Scientist: How does a nanobody hold a surface where hydrophobic side chains lie among lysines, arginines and a few acids? That is the problem at this site on bacterial holo-[acyl-carrier-protein] synthase.

The target sequence is MVGIDIVDISRIGDVVKKYGDKFLSRVFTQQELEYAGKKRRMYESLAGRFAAKEAFIKAYGKRVGWREIEIIQRGGKPSIQCRGRLYEDVSISHERAYAVAVVMIGKGE

The starting nanobody is EVQLVESGGGLVQTGDSLRLSCAASGSLARSPVRAWFRQAPGKQRELVARVIGKKYTYYADFAKVRFTISRDTAKQTVYLQMSSLRPEDTAVYYCAVELGYYDYWGQGTQVTVSS

In silico complex, binder last:
Amino acid sequence: MVGIDIVDISRIGDVVKKYGDKFLSRVFTQQELEYAGKKRRMYESLAGRFAAKEAFIKAYGKRVGWREIEIIQRGGKPSIQCRGRLYEDVSISHERAYAVAVVMIGKGE
Amino acid sequence: EVQLVESGGGLVQTGDSLRLSCAASGSLARSPVRAWFRQAPGKQRELVARVIGKKYTYYADFAKVRFTISRDTAKQTVYLQMSSLRPEDTAVYYCAVELGYYDYWGQGTQVTVSS
Repeated sequence: MVGIDIVDISRIGDVVKKYGDKFLSRVFTQQELEYAGKKRRMYESLAGRFAAKEAFIKAYGKRVGWREIEIIQRGGKPSIQCRGRLYEDVSISHERAYAVAVVMIGKGE
Repeated sequence: EVQLVESGGGLVQTGDSLRLSCAASGSLARSPVRAWFRQAPGKQRELVARVIGKKYTYYADFAKVRFTISRDTAKQTVYLQMSSLRPEDTAVYYCAVELGYYDYWGQGTQVTVSS
């Protein structure tokens, strides 16, 4: 199963401006916020993670909460942890205005 | 009319403390994402610390032990408390309001740490 999503980075900025802590705590885990909050370009990192969560939801095909999907970055490559499983077929890319994510989930996962 | 005003910089000795202040006015005063960046001569501007809303604070690795970012919402002012200052901390310190598609910057305040 393949999921793809594209996110307008400025829209993430608008939602954070309007809802602040409430949006961030609803969507992102504490570890994701720690990672993004330390980045030079925080909103690109948040938008990338948001796109990855959306792409995962599309590929997963089951009901799942935002914070059950955690993007993990160690050694420079993203993975997704969800409900005790690790999904490594994840790619996140960005261009100045947009972030794009692709997720592949193997059959039977 | 002035949007972001930094203050509190100066010349200090190694080991000293300083508190930087950044007052925001107008529509920028209520923005939830405020940050401190610094730029040393010949280097790129780098994140020092960021606060989001009233609850989330984040620090660059060099800053997380020695520096504290805080916000006074009544005064719409963000502070950077710097302790155990080192010559490597010498830089112009800028406060910022980060909006995602555009960032607003103050004029900067010089911090110089002598050995």

Colleague: It has to cover the greasy parts without stranding charges away from water. Every structure and binding effect here is a computational prediction, not a measurement. Numbering runs sequentially along each chain, with no antibody scheme, and each mutant is compared with the parent, the best design so far.

Scientist: What happens with glutamate 98 to tyrosine plus leucine 99 to phenylalanine, in the binder's CDR3?

Colleague: Predicted binding is greatly impaired. The parent's Glu98 makes a backbone hydrogen bond to target Tyr43, while Leu99 grazes target Gly13 and Tyr43. The mutant cannot be placed reliably, and neither swap can be blamed alone.

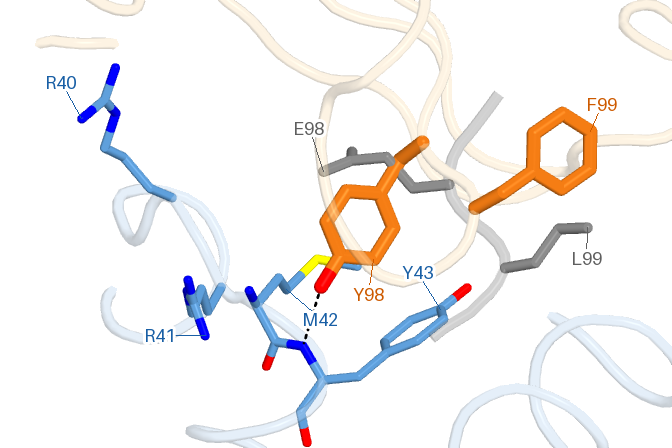
Glutamate 98 to tyrosine and leucine 99 to phenylalanine, with old side chains gray, new ones orange, and target Arg40, Arg41, Met42 and Tyr43 blue. Each close-up shows one of several predicted models, with close polar atoms joined by dashes; the discussion ignores those that don't recur across predictions.

Scientist: Does glutamate 98 to aspartate make a weaker or stronger partner?

Colleague: Much weaker, the prediction says, again without a dependable pose. The charge survives but the side chain is one carbon shorter, so reach probably matters near target Tyr43.

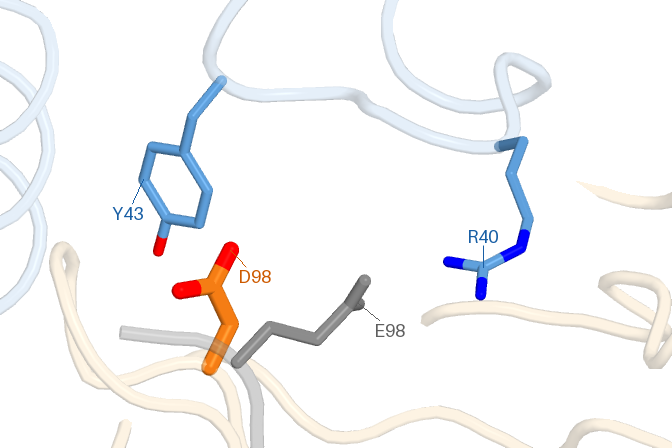
Glutamate 98 to aspartate, laid onto the parent's pose beside target Arg40 and Tyr43.

Scientist: Could tyrosine 58 to phenylalanine, in CDR2, cost some grip?

Colleague: No, the modelled grip tightens, and this becomes the parent. Both rings rest against target Leu33, Glu34 and Gly37, so the contacts don't explain the gain. Perhaps the hydroxyl is costly to bury there.

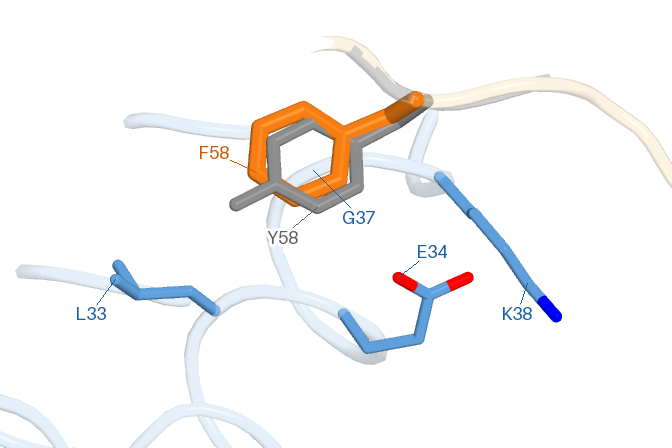
Tyrosine 58 to phenylalanine beside target Leu33, Glu34, Gly37 and Lys38.

Scientist: Does phenylalanine 58 to leucine with tyrosine 59 to threonine weaken binding?

Colleague: Yes, predicted binding falls sharply. Leu58 keeps target Glu34 and Gly37 but loses Leu33, suggesting that a ring spans this patch better. Position 59 only brushes target Lys38 either way, though its swap may contribute.

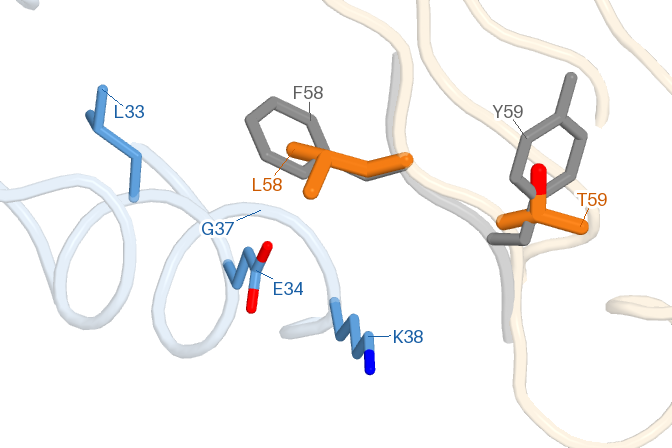
Phenylalanine 58 to leucine and tyrosine 59 to threonine beside target Leu33, Glu34, Gly37 and Lys38.

Scientist: True or false: alanine 29 to serine, in CDR1, strengthens binding.

Colleague: False; computed binding is essentially unchanged, and the parent stays. Neither residue keeps steady contact with the target.

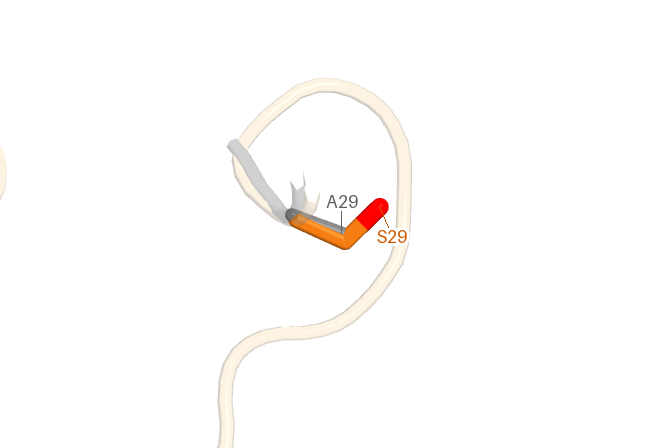
Alanine 29 to serine, with no target residue close enough to draw.

Scientist: How would you characterise glycine 53 to asparagine, in CDR2, with glycine 100 to phenylalanine, in CDR3?

Colleague: Severely impaired binding is predicted. Asn53, like the glycine, only skims the target. Phe100 turns glancing contacts into packing against target Ile9, Gly13 and Tyr43, and adds Ser10. However, backbone hydrogen bonds disappear from binder Lys54 and Lys55 to target Asp21, and from binder Glu98 to target Tyr43. Added bulk at either position may displace the loops.

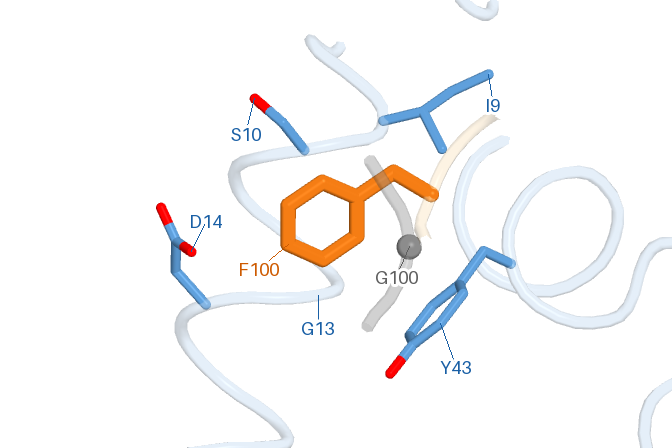
Glycine 100 to phenylalanine beside target Ile9, Ser10, Gly13 and Tyr43.

Scientist: Is the mutant with arginine 50 to valine and glycine 100 to isoleucine weaker or stronger?

Colleague: Far weaker in the model, with no trustworthy placement. The parent's Arg50, in CDR2, hydrogen bonds to the backbone of target Gly37, Lys39 and Arg40 and leans on Met42. Valine's side chain cannot make those bonds, and isoleucine may crowd the space around position 100. Either could be responsible.

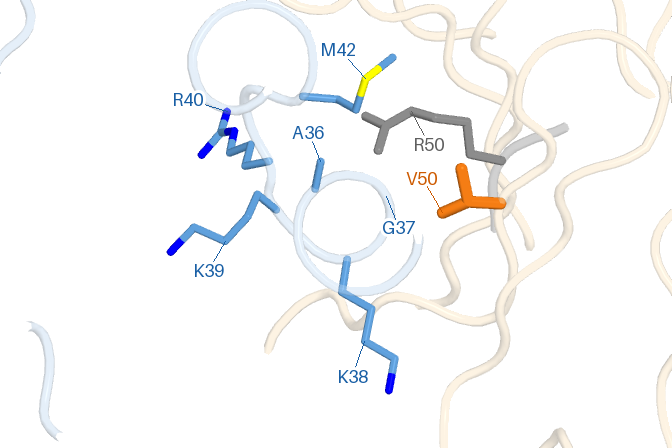
Arginine 50 to valine beside target Gly37, Lys39, Arg40 and Met42.

Scientist: Could arginine 30 to serine, in CDR1, with aspartate 103 to glutamate, in CDR3, loosen the hold?

Colleague: No, the predicted hold tightens, and both swaps enter the parent. Neither old residue has a steady partner on the target. Now Ser30 hydrogen bonds to target Lys17, and Glu103 forms salt bridges with target Arg40 and Arg41, although binder Glu98 loses its backbone bond to target Tyr43. The longer acid plausibly reaches the arginines, while serine removes a positive charge near a lysine. Their contributions can't be separated.

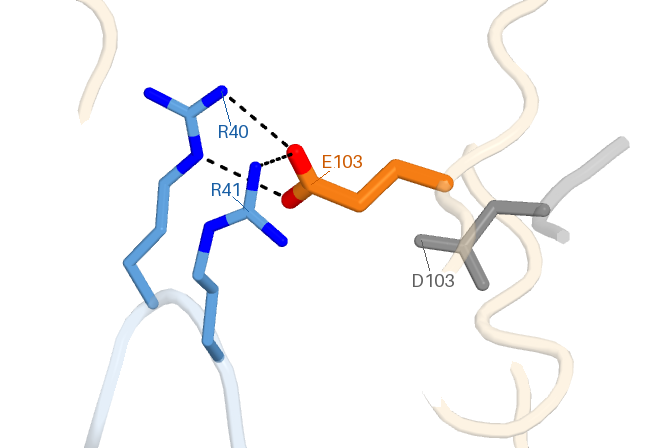
Aspartate 103 to glutamate beside target Arg40 and Arg41.

Scientist: Does leucine 99 to aspartate weaken binding?

Colleague: No, modelled binding looks unaffected, so leucine stays. Asp99 trades a faint contact with target Ser10 for a salt bridge to Lys17. The cost of drawing those charges out of water may cancel the benefit.

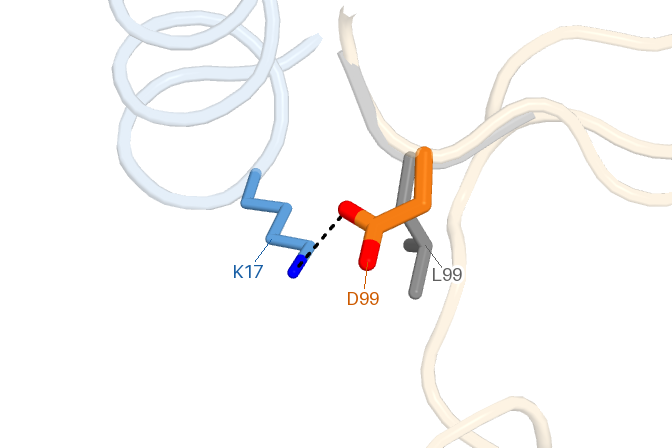
Leucine 99 to aspartate beside target Lys17.

Scientist: True or false: alanine 29 to serine strengthens binding now that its neighbour is Ser30.

Colleague: False; expected binding is about the same. Position 29 still has no lasting target contact, and alanine remains.

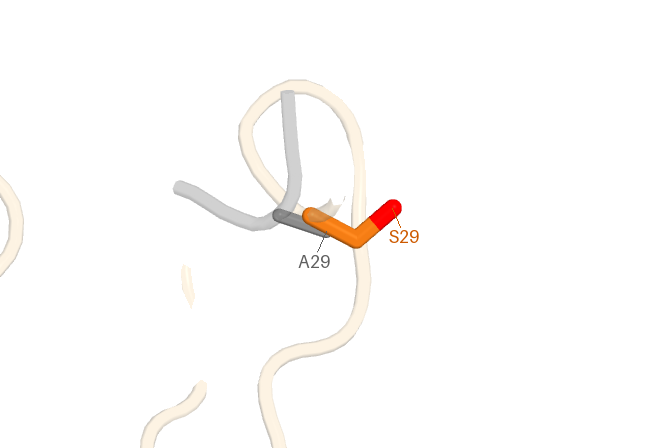
Alanine 29 to serine, with no target residue within drawing range.

Scientist: What is the outcome of tyrosine 59 to histidine with tyrosine 101 to aspartate?

Colleague: Predicted binding is much poorer. In CDR3, Tyr101 lies against target Ile9, Arg96 and Ala97 and makes backbone hydrogen bonds to Ser10 and Arg41. Asp101 keeps only Ile9 and the Arg41 bond. Losing the ring probably hurts, but His59 may too, even though it grazes target Lys38 just as tyrosine does.

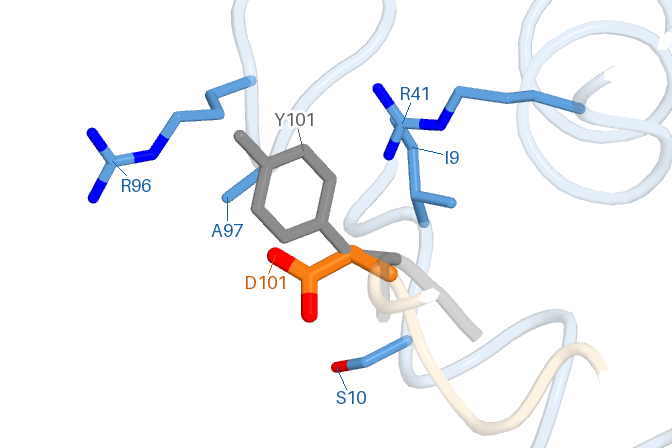
Tyrosine 101 to aspartate beside target Ile9, Ser10, Arg41, Arg96 and Ala97.

Scientist: Weaker or stronger with tyrosine 56 to phenylalanine, in CDR2?

Colleague: Apparently neither, by the prediction, so tyrosine stays. Both rings sit against target Asp21, Leu24 and Leu33, which suggests the hydroxyl is dispensable.

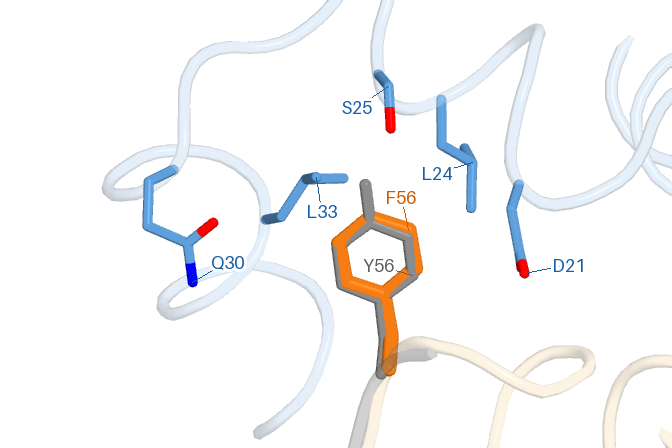
Tyrosine 56 to phenylalanine beside target Asp21, Leu24 and Leu33.

Scientist: Could glutamate 98 to lysine with glycine 100 to arginine cost some grip?

Colleague: Yes, the computed grip loosens greatly, and no reliable pose emerges. In this parent, Glu98 nestles against target Arg41, Met42 and Tyr43, hydrogen bonding to the backbone of the last two. Lysine cannot accept such bonds, and both swaps bring positive charge toward the target's arginines. Either effect could matter, as could bulk replacing the lightly touching Gly100.

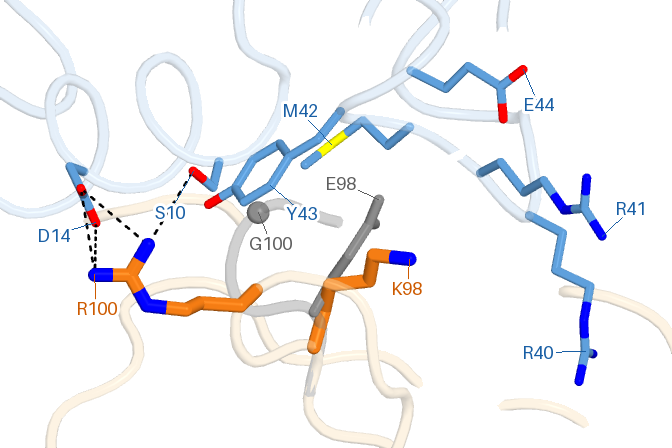
Glutamate 98 to lysine and glycine 100 to arginine beside target Ser10, Arg40, Arg41, Met42 and Tyr43.

Scientist: Does tyrosine 56 to aspartate weaken binding?

Colleague: Yes, it is predicted to. The ring's packing against target Asp21, Leu24 and Leu33 is gone, and a negative charge now sits near Asp21, probably repelling it.

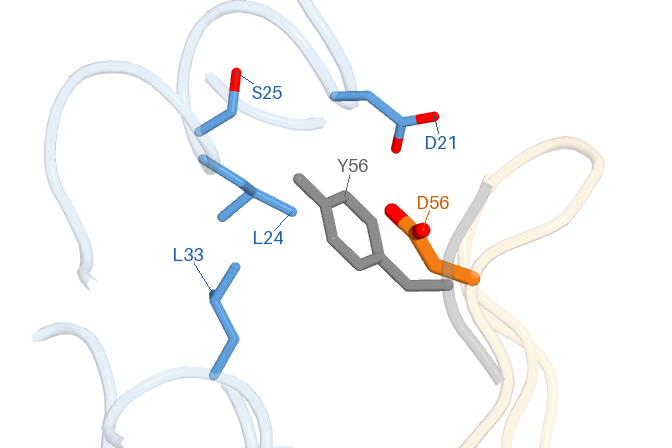
Tyrosine 56 to aspartate beside target Asp21, Leu24, Ser25 and Leu33.

Scientist: True or false: isoleucine 52 to leucine, in CDR2, strengthens binding.

Colleague: True, predicted binding improves, and this becomes the parent. Both isomers touch target Leu24 and Met42, so the contacts leave the reason open. Moving the branch one carbon outward may fit that hydrophobic patch better.

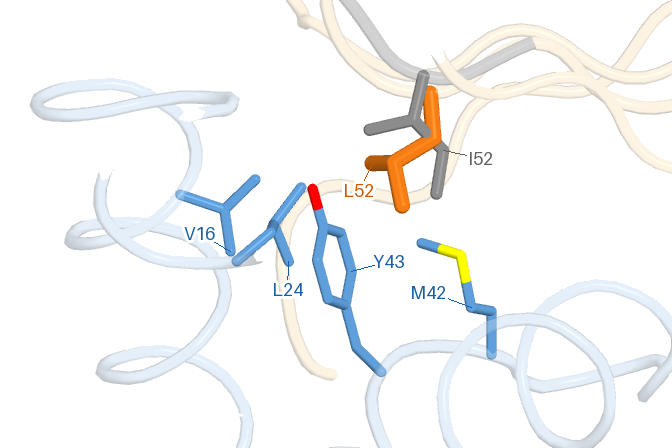
Isoleucine 52 to leucine beside target Val16, Leu24, Met42 and Tyr43.

Scientist: Characterise proline 32 to alanine, in CDR1, with tyrosine 56 to asparagine.

Colleague: Modelled binding is impaired. Pro32 presses against target Val16 and Lys17, whereas alanine merely skims Val16 and Tyr43. Asn56 hydrogen bonds to target Asp21 but gives up Leu24 and Leu33. The new bond seemingly cannot repay the packing lost across the two swaps.

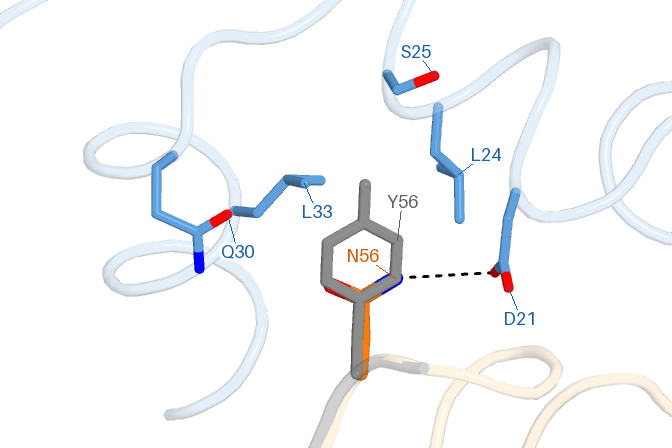
Tyrosine 56 to asparagine beside target Asp21, Leu24 and Leu33.

Scientist: Does tyrosine 101 to aspartate alone give a weaker or stronger partner?

Colleague: Weaker, according to the model. Asp101 retains target Ala97 and the backbone bond to Arg41, but loses Ile9, Arg96 and the Ser10 bond. Even beside arginines, an acid seems a poor substitute for the ring. The drop is smaller than with His59 included, hinting that Tyr59 matters, though the parents differ.

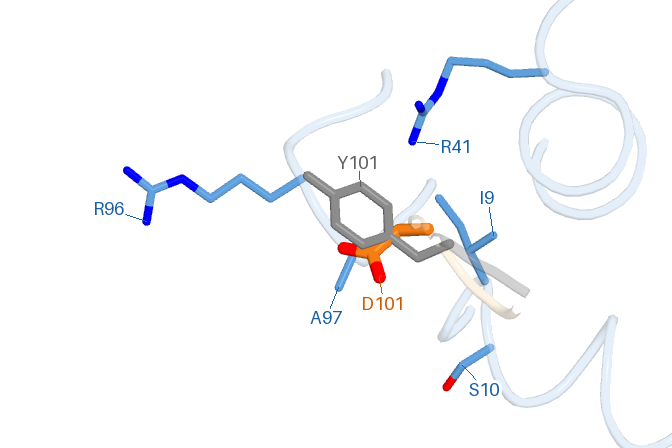
Tyrosine 101 to aspartate among target Ile9, Ser10, Arg41, Arg96 and Ala97.

Scientist: With Leu52 in place, could tyrosine 56 to aspartate cost some grip?

Colleague: Yes, the predicted grip loosens. Aspartate again replaces ring packing with a like charge near target Asp21. This time binder Lys54 and Lys55 also lose their backbone bonds to Asp21, so the disturbance may spread along the loop.

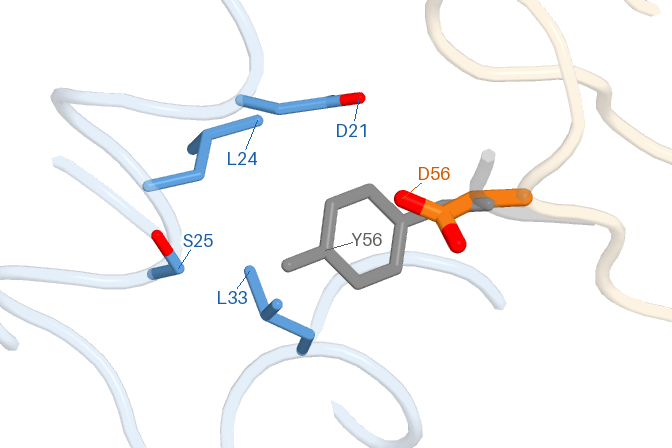
Tyrosine 56 to aspartate near target Asp21, Leu24, Ser25 and Leu33.

Scientist: Which design comes out best overall?

Colleague: The one combining arginine 30 to serine, isoleucine 52 to leucine, tyrosine 58 to phenylalanine and aspartate 103 to glutamate. Its interface is confidently modelled, and its predicted binding is far better than the starting design's.

Its sequence is EVQLVESGGGLVQTGDSLRLSCAASGSLASSPVRAWFRQAPGKQRELVARVLGKKYTFYADFAKVRFTISRDTAKQTVYLQMSSLRPEDTAVYYCAVELGYYEYWGQGTQVTVSS

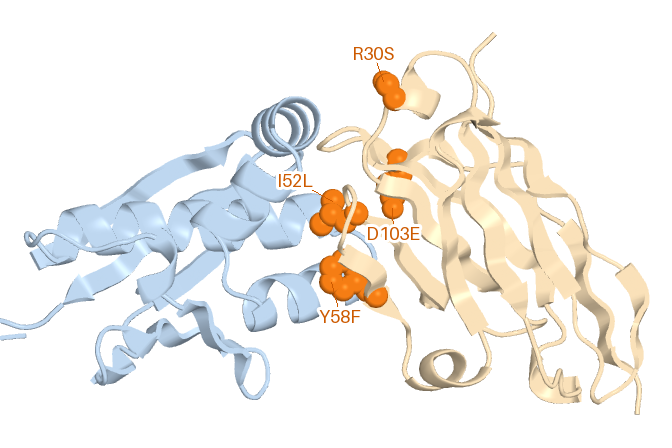
The final complex, with the target pale blue, the binder pale orange and side chains that differ from the start as orange spheres.

Scientist: So what does this target want from a binder?

Colleague: The predictions favor hydrophobic cover over target Leu24, Leu33 and Met42, supplied by leucine at binder position 52, an aromatic ring at 56 and phenylalanine at 58. They also favor binder Tyr101 against target Ile9, Arg96 and Ala97.

Around the target stretch from Gly37 to Tyr43, they prefer long polar side chains. Binder Glu98 has the clearest support, since even aspartate fares badly there. Arg50 and Glu103 look valuable too, as do Ser30 and Pro32 beside target Lys17, but that evidence comes from paired swaps.

They argue against aspartate at binder positions 56, 98 and 101 and, less certainly, against enlarging Gly100 or replacing Tyr59. At this site, they favor keeping the rings and backbone hydrogen bonds while making small adjustments to shape and reach.